Mutations in a minibinder against a bacterial VOC family protein

The target is a bacterial VOC family protein.

Target sequence: MGAPVVHWEINSNNAERLQEFYAKLFGWNVNSNNPMHYGLVNTGTEKGAQGGIGQNDPNQPAGPPVLFYMEVPDLQETLNKAVSLGGTIVMQPMEIPNMVTFALFRDPDGNTLGIVKSEEPKPAPRKKTRKAAARKTPKKKSAPKKLRGRKR

Starting binder, the first reference: MSEKELKREVLKFVEKYHAIKWKRIAKILEKFPELYKKYEKKAEKLLEDFKTAIELIPVSMLNHFLFEVSYSLTRLKKSAREDVEEAEAEEAEQ

Backbone model:
């Protein structure tokens, strides 16, 4: 089972300066026009993951300077496995109704990383999805392929 | 600024951000009316979910809430593009 990297964060004591640095260096579009001044990053490409550049709260312990998040189907199961492999739990899953939940763990070398729960739709009905995808009308008469009884 | 006022201002930002992201998704879907309707519905639901969720979290979670907003919309866009690419690939094989 693979787990894609789906988000990254850079946390800074001077996020505004860092947001400007990366905007100039990589041409990132950073939208921080919100009351939290959290910089939502669009890298300008479909390749890779998007991220955030956040301001550490001086009244709270600083977060890890850099972290990234993997998408997994079950947060608690993943955390339990991380512990069995020598990691530790930093933050238990937080359940917020209708929101993607997340958790934090530390690997055996002490790096803090995140996991987010994948959207768990069961779109296993491959047989019906084909009809929706075919609403775009193909014009040409293609040679018919045997569509039934297909074996791998 | 009170907690209510802060959350209200954050939600105003989220509404604008959602609208910008939806415009990009809608452009990807413009040639596929059934996919457009599917994703318009999903985008509207997602915004309602953001409105509900912000009332349930402490102020200390607002940065993470913004991350989740961005992540959710990015995931929606990715899903829309994959559906379009699949539909285009079927068209090309015809």
């Amino acid at each position: 089972m693979g787990a894609p990297v789906v988000h990254w964060e850079i946390n800074s004591n001077n996020a505004e300066r860092l947001q400007e640095f990366y905007a100039k260096l990589f041409g990132w579009n950073v939208n921080s026009n919100n009351p939290m001044h959290y910089g939502l990053v669009n890298t300008g490409t479909e390749k890779g993951a998007q991220g955030g550049i956040g301001q550490n709260d001086p009244n709270q312990p600083a977060g890890p300077p850099v972290l990234f998040y993997m998408e997994v189907p079950d947060l608690q199961e993943t955390l339990n496995k991380a512990v069995s492999l020598g990691g530790t739990i930093v933050m238990q899953p937080m359940e917020i109704p209708n929101m993607v939940t997340f958790a934090l763990f530390r690997d055996p070398d002490g790096n803090t990383l995140g996991i987010v729960k994948s959207e768990e739709p069961k779109p296993a009905p491959r047989k019906k999805t084909r009809k929706a995808a075919a609403r775009k009308t193909p014009k040409k008469k293609s040679a018919p392929k045997k569509l039934r009884g297909r074996k791998r | 600024m009170s907690e209510k006022e802060l959350k209200r201002e954050v939600l105003k930002f989220v509404e604008k951000y959602h609208a910008i992201k939806w415009k990009r998704i809608a452009k990807i879907l413009e040639k596929f009316p059934e996919l457009y309707k599917k994703y318009e519905k999903k985008a509207e639901k997602l915004l309602e979910d953001f409105k509900t969720a912000i009332e349930l979290i402490p102020v200390s979670m607002l940065n993470h809430f913004l991350f989740e907003v961005s992540y959710s919309l990015t995931r929606l866009k990715k899903s829309a593009r994959e559906d379009v690419e699949e539909a285009e690939a079927e068209e090309a094989e015809q």

All structures and binding effects described here are computed, and none has been measured.

Problem: What happens when the binder's third helix carries the mutation Tyr71 to Trp?

Solution: Predicted binding is about the same, and the reference stays. Tyrosine lies against the target's Val6, Val100 and Val116 and hydrogen bonds to its Glu71. The bulkier tryptophan keeps only Val6 in a shifted pose, which suggests that tyrosine's other contacts bring little net benefit.

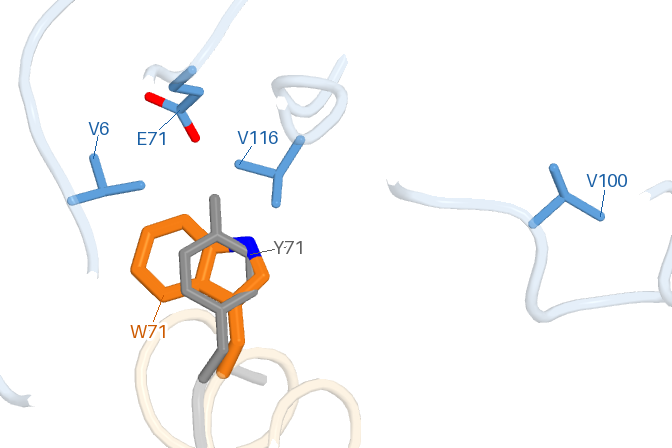
Tyr71 to Trp, with the old side chain gray, the new one orange, and target Val6, Glu71, Val100 and Val116 blue. The close-ups each come from a single predicted structure, whose polar contacts are dashed; the text goes by what most predictions agree on, which may be fewer bonds.

Problem: How does Leu66 to Ser, in the same helix, fare?

Solution: The mutant is predicted to bind far more weakly and is dropped. Leucine nestles against Asn34, Met36 and Tyr38 in a target loop, whereas serine only grazes Met36 and Leu40. A small polar side chain probably leaves this largely hydrophobic patch poorly covered.

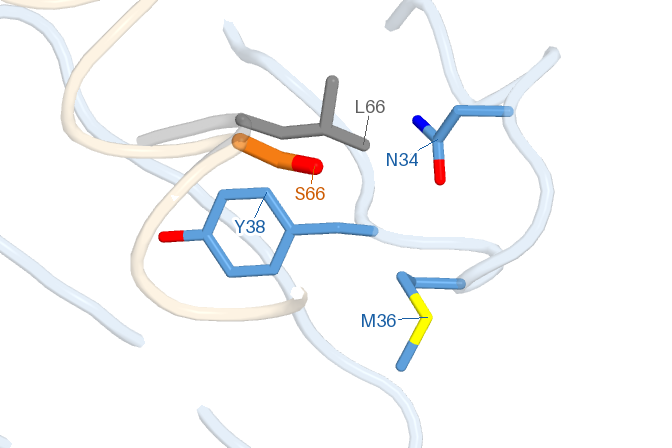
Leu66 to Ser beside target Asn34, Met36 and Tyr38.

Problem: What should we expect from Tyr71 to Leu?

Solution: It performs much like the reference in silico and is not kept. Leucine holds on to target Val6 and Val116 but gives up Val100 and the hydrogen bond, while binder Met61 reaches target Ile96. Again the tyrosine hydroxyl looks dispensable.

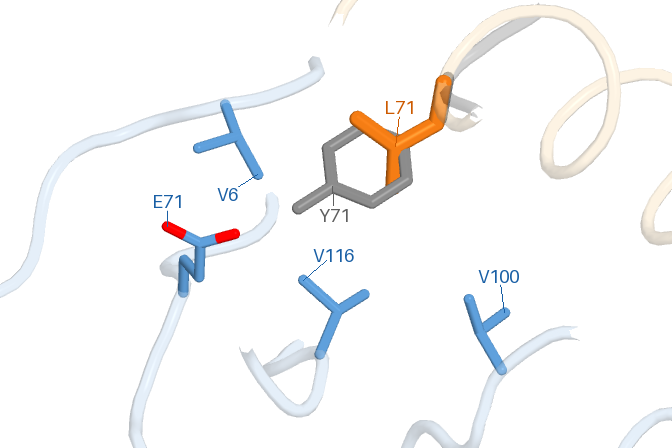
Tyr71 to Leu with target Val6, Glu71, Val100 and Val116.

Problem: Glu9 to Arg reverses a charge in the binder's first helix. Does it matter?

Solution: The modelled interaction hardly changes in strength, so the reference stands. Either side chain rests on target Pro35, which has no charge to favor one over the other. New contacts elsewhere, including a hydrogen bond from binder Ser79 to target Lys122, bring no evident advantage.

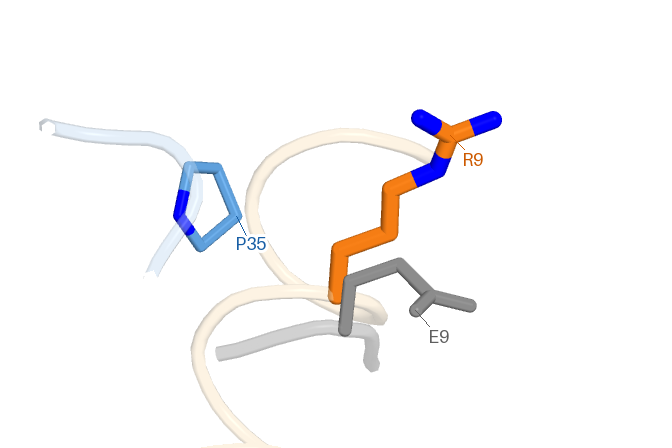
Glu9 to Arg next to target Pro35.

Problem: What comes of pairing Lys77 to Gly with Glu93 to His in the third helix?

Solution: The pair is predicted to be harmless, but is not adopted. Glycine forfeits a salt bridge to target Glu46, and position 93 has no lasting partner either way. The bridge may be expendable because binder Arg81 also pairs with Glu46.

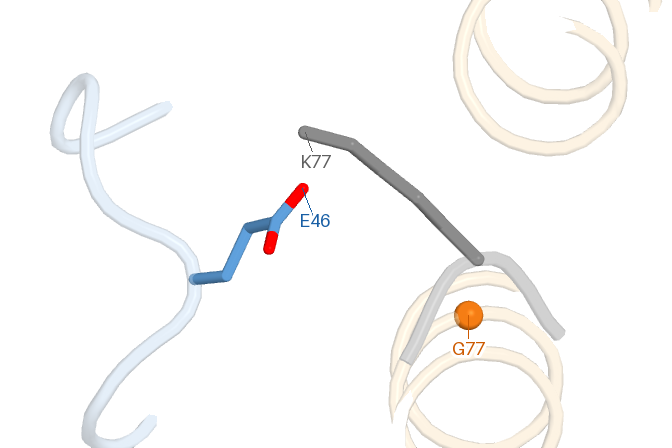
Lys77 to Gly with target Glu46.

Problem: And Glu34 to Lys in the second helix, with Gln94 to Glu at the binder's end?

Solution: Predicted binding stays level, and neither mutation is retained. Neither position engages the target steadily before or after, which probably explains why their charges matter so little.

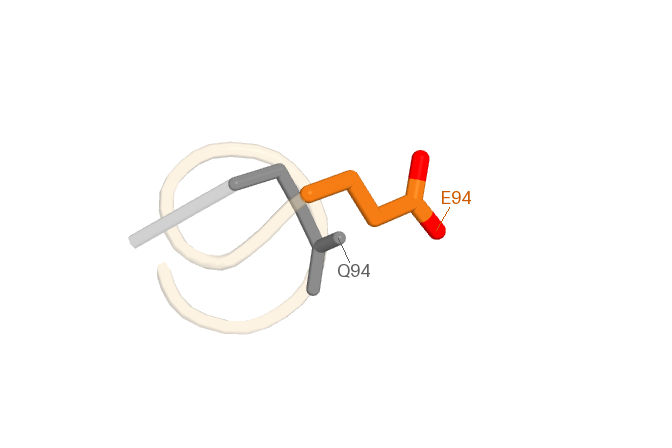
Gln94 to Glu, with the old binder laid onto the new pose and no target residue near enough to draw.

Problem: Tyr17 to Leu and Phe67 to His alter the first and third helices. What is the result?

Solution: The mutant roughly ties in silico, leaving the reference in place. Position 17 loses hold of target Leu40. Phe67 meets target His7, Tyr69 and Val116, while histidine hydrogen bonds to His7 and lies by Gln50 and Gly51. Gains may offset losses, but the two mutations cannot be judged separately.

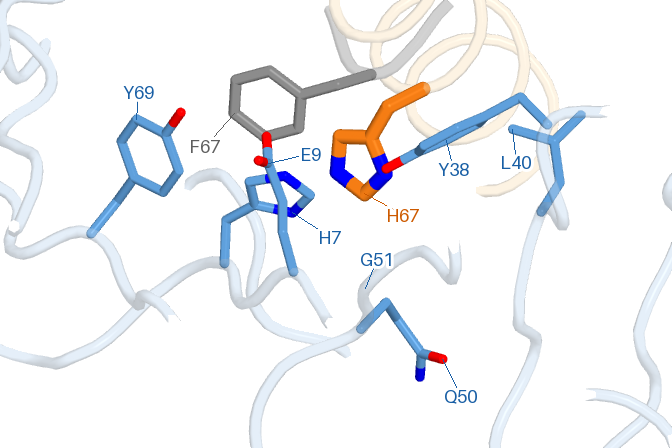
Phe67 to His among target residues including His7, Gln50, Gly51 and Tyr69.

Problem: How does Tyr71 to Ile compare?

Solution: It is predicted to bind more tightly and becomes the reference. Isoleucine trades tyrosine's partners for target Gln50, and the pose moves so that binder Met61 and Phe65 both meet target Ile96. Since leucine and tryptophan give no such gain, hydrophobicity alone is an unlikely explanation. Isoleucine's branching close to the backbone may let the helix settle differently.

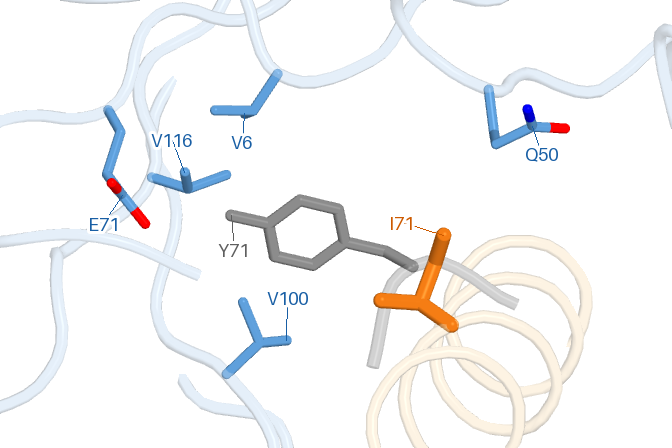
Tyr71 to Ile with target Val6, Gln50, Glu71, Val100 and Val116.

Problem: With Ile71 in place, what do Phe50 to Met in the second helix and Phe67 to Met in the third do?

Solution: The modelled interaction gets stronger, and both mutations join the reference. Position 50 stays on target Met99. Position 67 keeps target His7 but exchanges Tyr38, Gln50 and Gly51, its partners in the preceding reference, for Tyr69 and Phe102. Flexible methionine may fit among these aromatic strand residues better than a rigid ring, though the credit belongs to the pair.

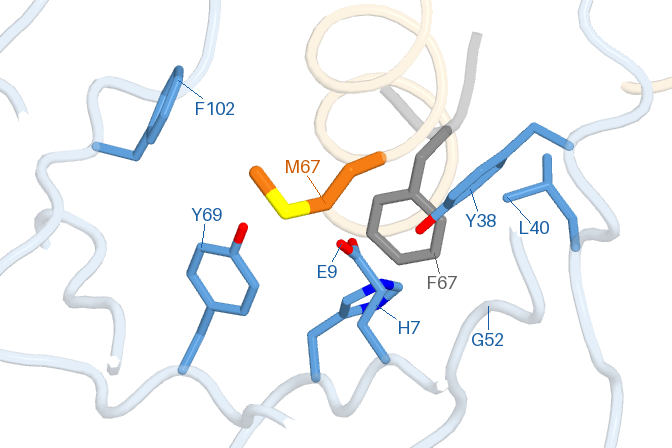
Phe67 to Met amid target residues including His7, Tyr38, Tyr69 and Phe102.

Problem: Suppose Val10 to Ile, in the first helix, accompanies Met67 to Phe. What follows?

Solution: This mutant underperforms badly in silico and is set aside. Ile10 touches target Pro35 and Met36 just as valine does. Phe67 stays on target His7 but leaves Tyr69 and Phe102 for Tyr38 and Gly51. That fits a preference for methionine at 67, although the extra bulk at 10 could also be responsible.

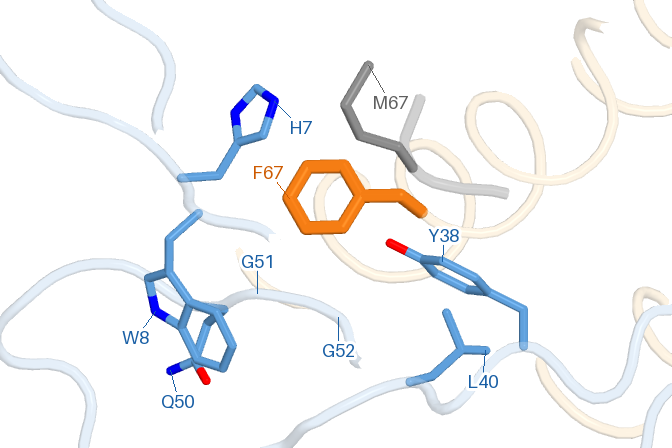
Met67 to Phe with target residues including His7, Tyr38 and Gly51.

Problem: What is the effect of Ala89 to Glu, late in the third helix?

Solution: It is predicted to be neutral, and the reference is unchanged. Neither residue has a stable target partner. Contacts rearrange elsewhere, with binder Glu68 meeting target Met99 as binder Met50 leaves it, to little apparent effect.

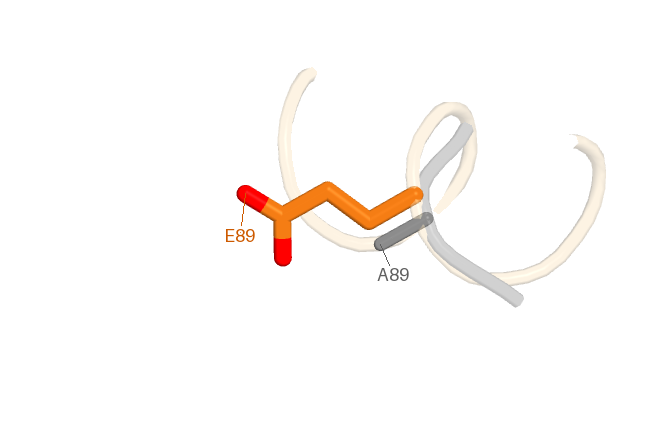
Ala89 to Glu, with no target residue close enough to show.

Problem: What about Asp83 to Ala, in the same helix?

Solution: Computed binding is essentially unaltered, and Asp83 stays. Alanine cannot make aspartate's salt bridge to Lys122 in a target loop. Such pairs often contribute little when water competes for both charges, which may be the case here.

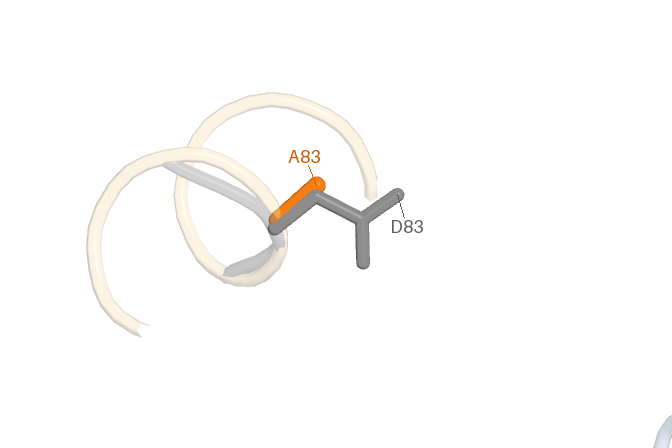
Asp83 to Ala, with the old binder overlaid on the new pose and no target residue in drawing range.

Problem: How does the binder respond to Val10 to Ile together with Leu66 to Ser?

Solution: The combination is predicted to impair binding severely and is discarded. Position 10 keeps its partners, but Ser66 retains only target Tyr38, losing Asn34 and Met36. Binder Asn63 and Phe65 also part from target Tyr38 and Met99, respectively. Serine at 66 is very harmful on its own in the earlier prediction, so it could explain this loss without clearing Ile10.

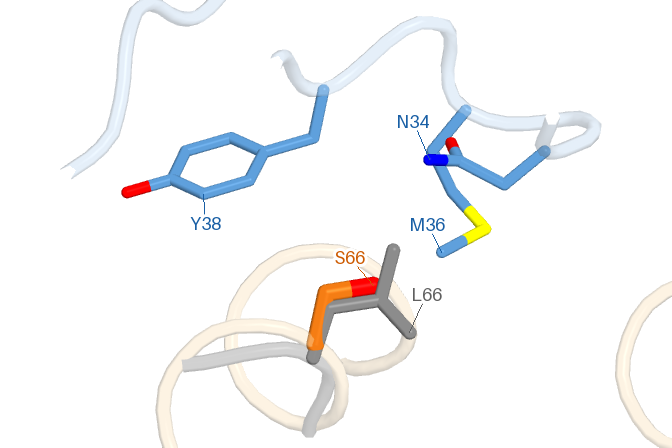
Leu66 to Ser facing target Asn34, Met36 and Tyr38.

Problem: Asn63 to Tyr and Ile71 to Ser both fall in the third helix. Where do they lead?

Solution: The modelled interaction gets much weaker, and the reference holds. Tyr63 remains against target Tyr38. Ile71, which by now leans on target His7 and Val100, gives way to a serine that hydrogen bonds to His7, and binder Met67 loses target Phe102. Lost hydrophobic packing at 71, crowding at 63, or both may be the cause.

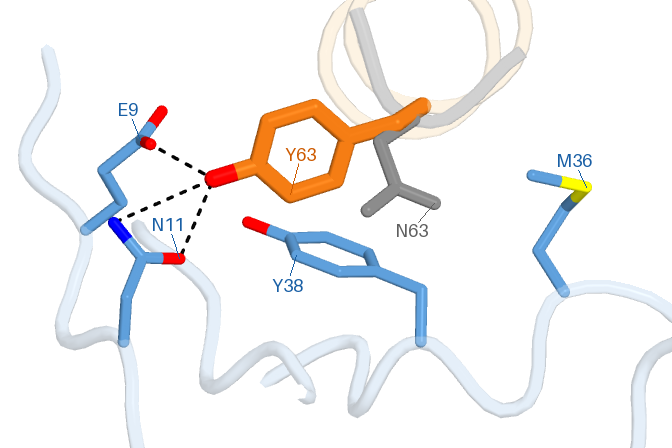
Asn63 to Tyr near target Glu9, Asn11, Met36 and Tyr38.

Problem: Does Glu90 to Tyr, near the end of that helix, make a difference?

Solution: Predicted affinity is about equal, so the mutation is left behind. Glutamate only brushes target Arg130, whereas tyrosine lies along Lys128 and Lys131. This lysine-rich tail of the target is probably mobile, so contact with it may be worth little.

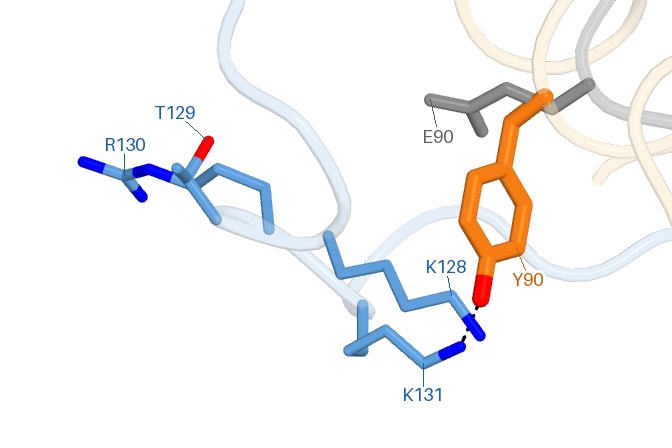
Glu90 to Tyr alongside target Lys128, Thr129, Arg130 and Lys131.

Problem: What do Leu6 to Phe and Glu9 to Asp do in the first helix?

Solution: The mutant matches the reference in silico and does not replace it. Both positions stay on target Pro35, and the larger Phe6 also reaches Met36. This part of the interface seems to tolerate side chains of different sizes.

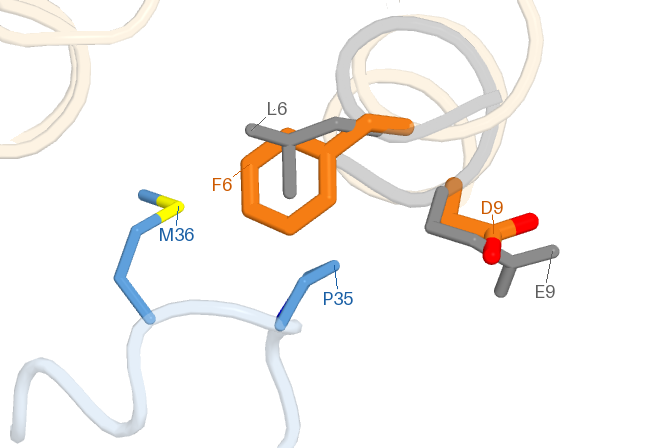
Leu6 to Phe and Glu9 to Asp beside target Pro35 and Met36.

Problem: What happens with Leu6 to Ile in the first helix and Glu68 to Ala in the third?

Solution: The mutant outperforms the reference in silico and takes its place. Position 6 still rests on target Pro35. Glu68 lies against target Val100 and Phe102, while alanine sits among Ile96, Met99 and Val100. Binder Val69 and Ile71 gain target Met99 and Val116, respectively, though some other contacts lapse. Removing a charge from this hydrophobic surface plausibly lets the helix sit more snugly, but neither mutation is tested alone.

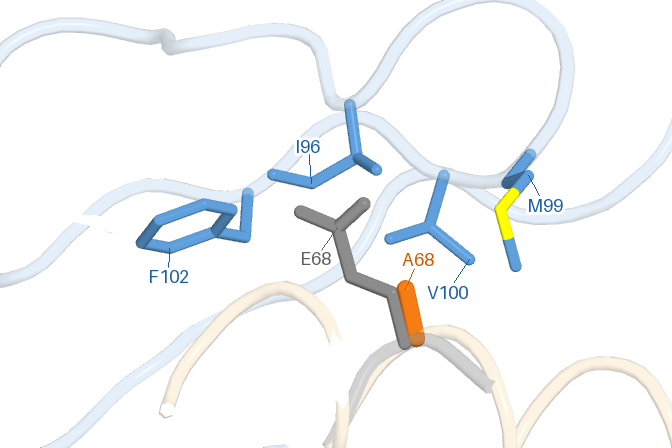
Glu68 to Ala with target Ile96, Met99, Val100 and Phe102.

The best design of the series carries Leu6 to Ile, Phe50 to Met, Phe67 to Met, Glu68 to Ala and Tyr71 to Ile. It is predicted to bind far more tightly than the starting binder, and its interface is modelled with confidence.

Final sequence: MSEKEIKREVLKFVEKYHAIKWKRIAKILEKFPELYKKYEKKAEKLLEDMKTAIELIPVSMLNHFLMAVSISLTRLKKSAREDVEEAEAEEAEQ

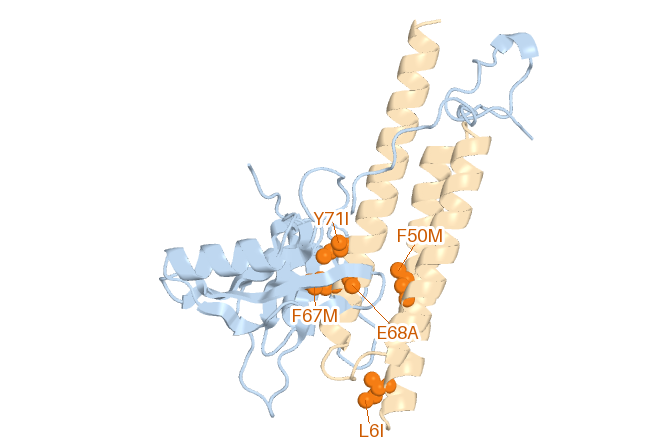
The final complex, with the target pale blue, the binder pale orange and the side chains that differ from the start as orange spheres.

What, then, does this target want? The predictions favor a largely hydrophobic face on the binder's third helix. That means leucine at 66 against target Met36 and Tyr38, and isoleucine at 71 by target His7, Val100 and Val116, each supported by a single mutation. On the evidence of paired mutations, they also favor flexible methionine at 67 against target His7, Tyr69 and Phe102, methionine at 50 on target Met99, and small, uncharged alanine at 68 among target Ile96, Met99 and Val100. In the first helix, hydrophobic Ile6 and Val10 cover the target loop around Pro35.

Above all, the predictions argue against serine at binder position 66. They also disfavor Tyr63 combined with Ser71, and Ile10 combined with Phe67. Outlying charges and extra contacts with the target's tail do little for modelled binding, which appears to depend mainly on how well the central side chains fit.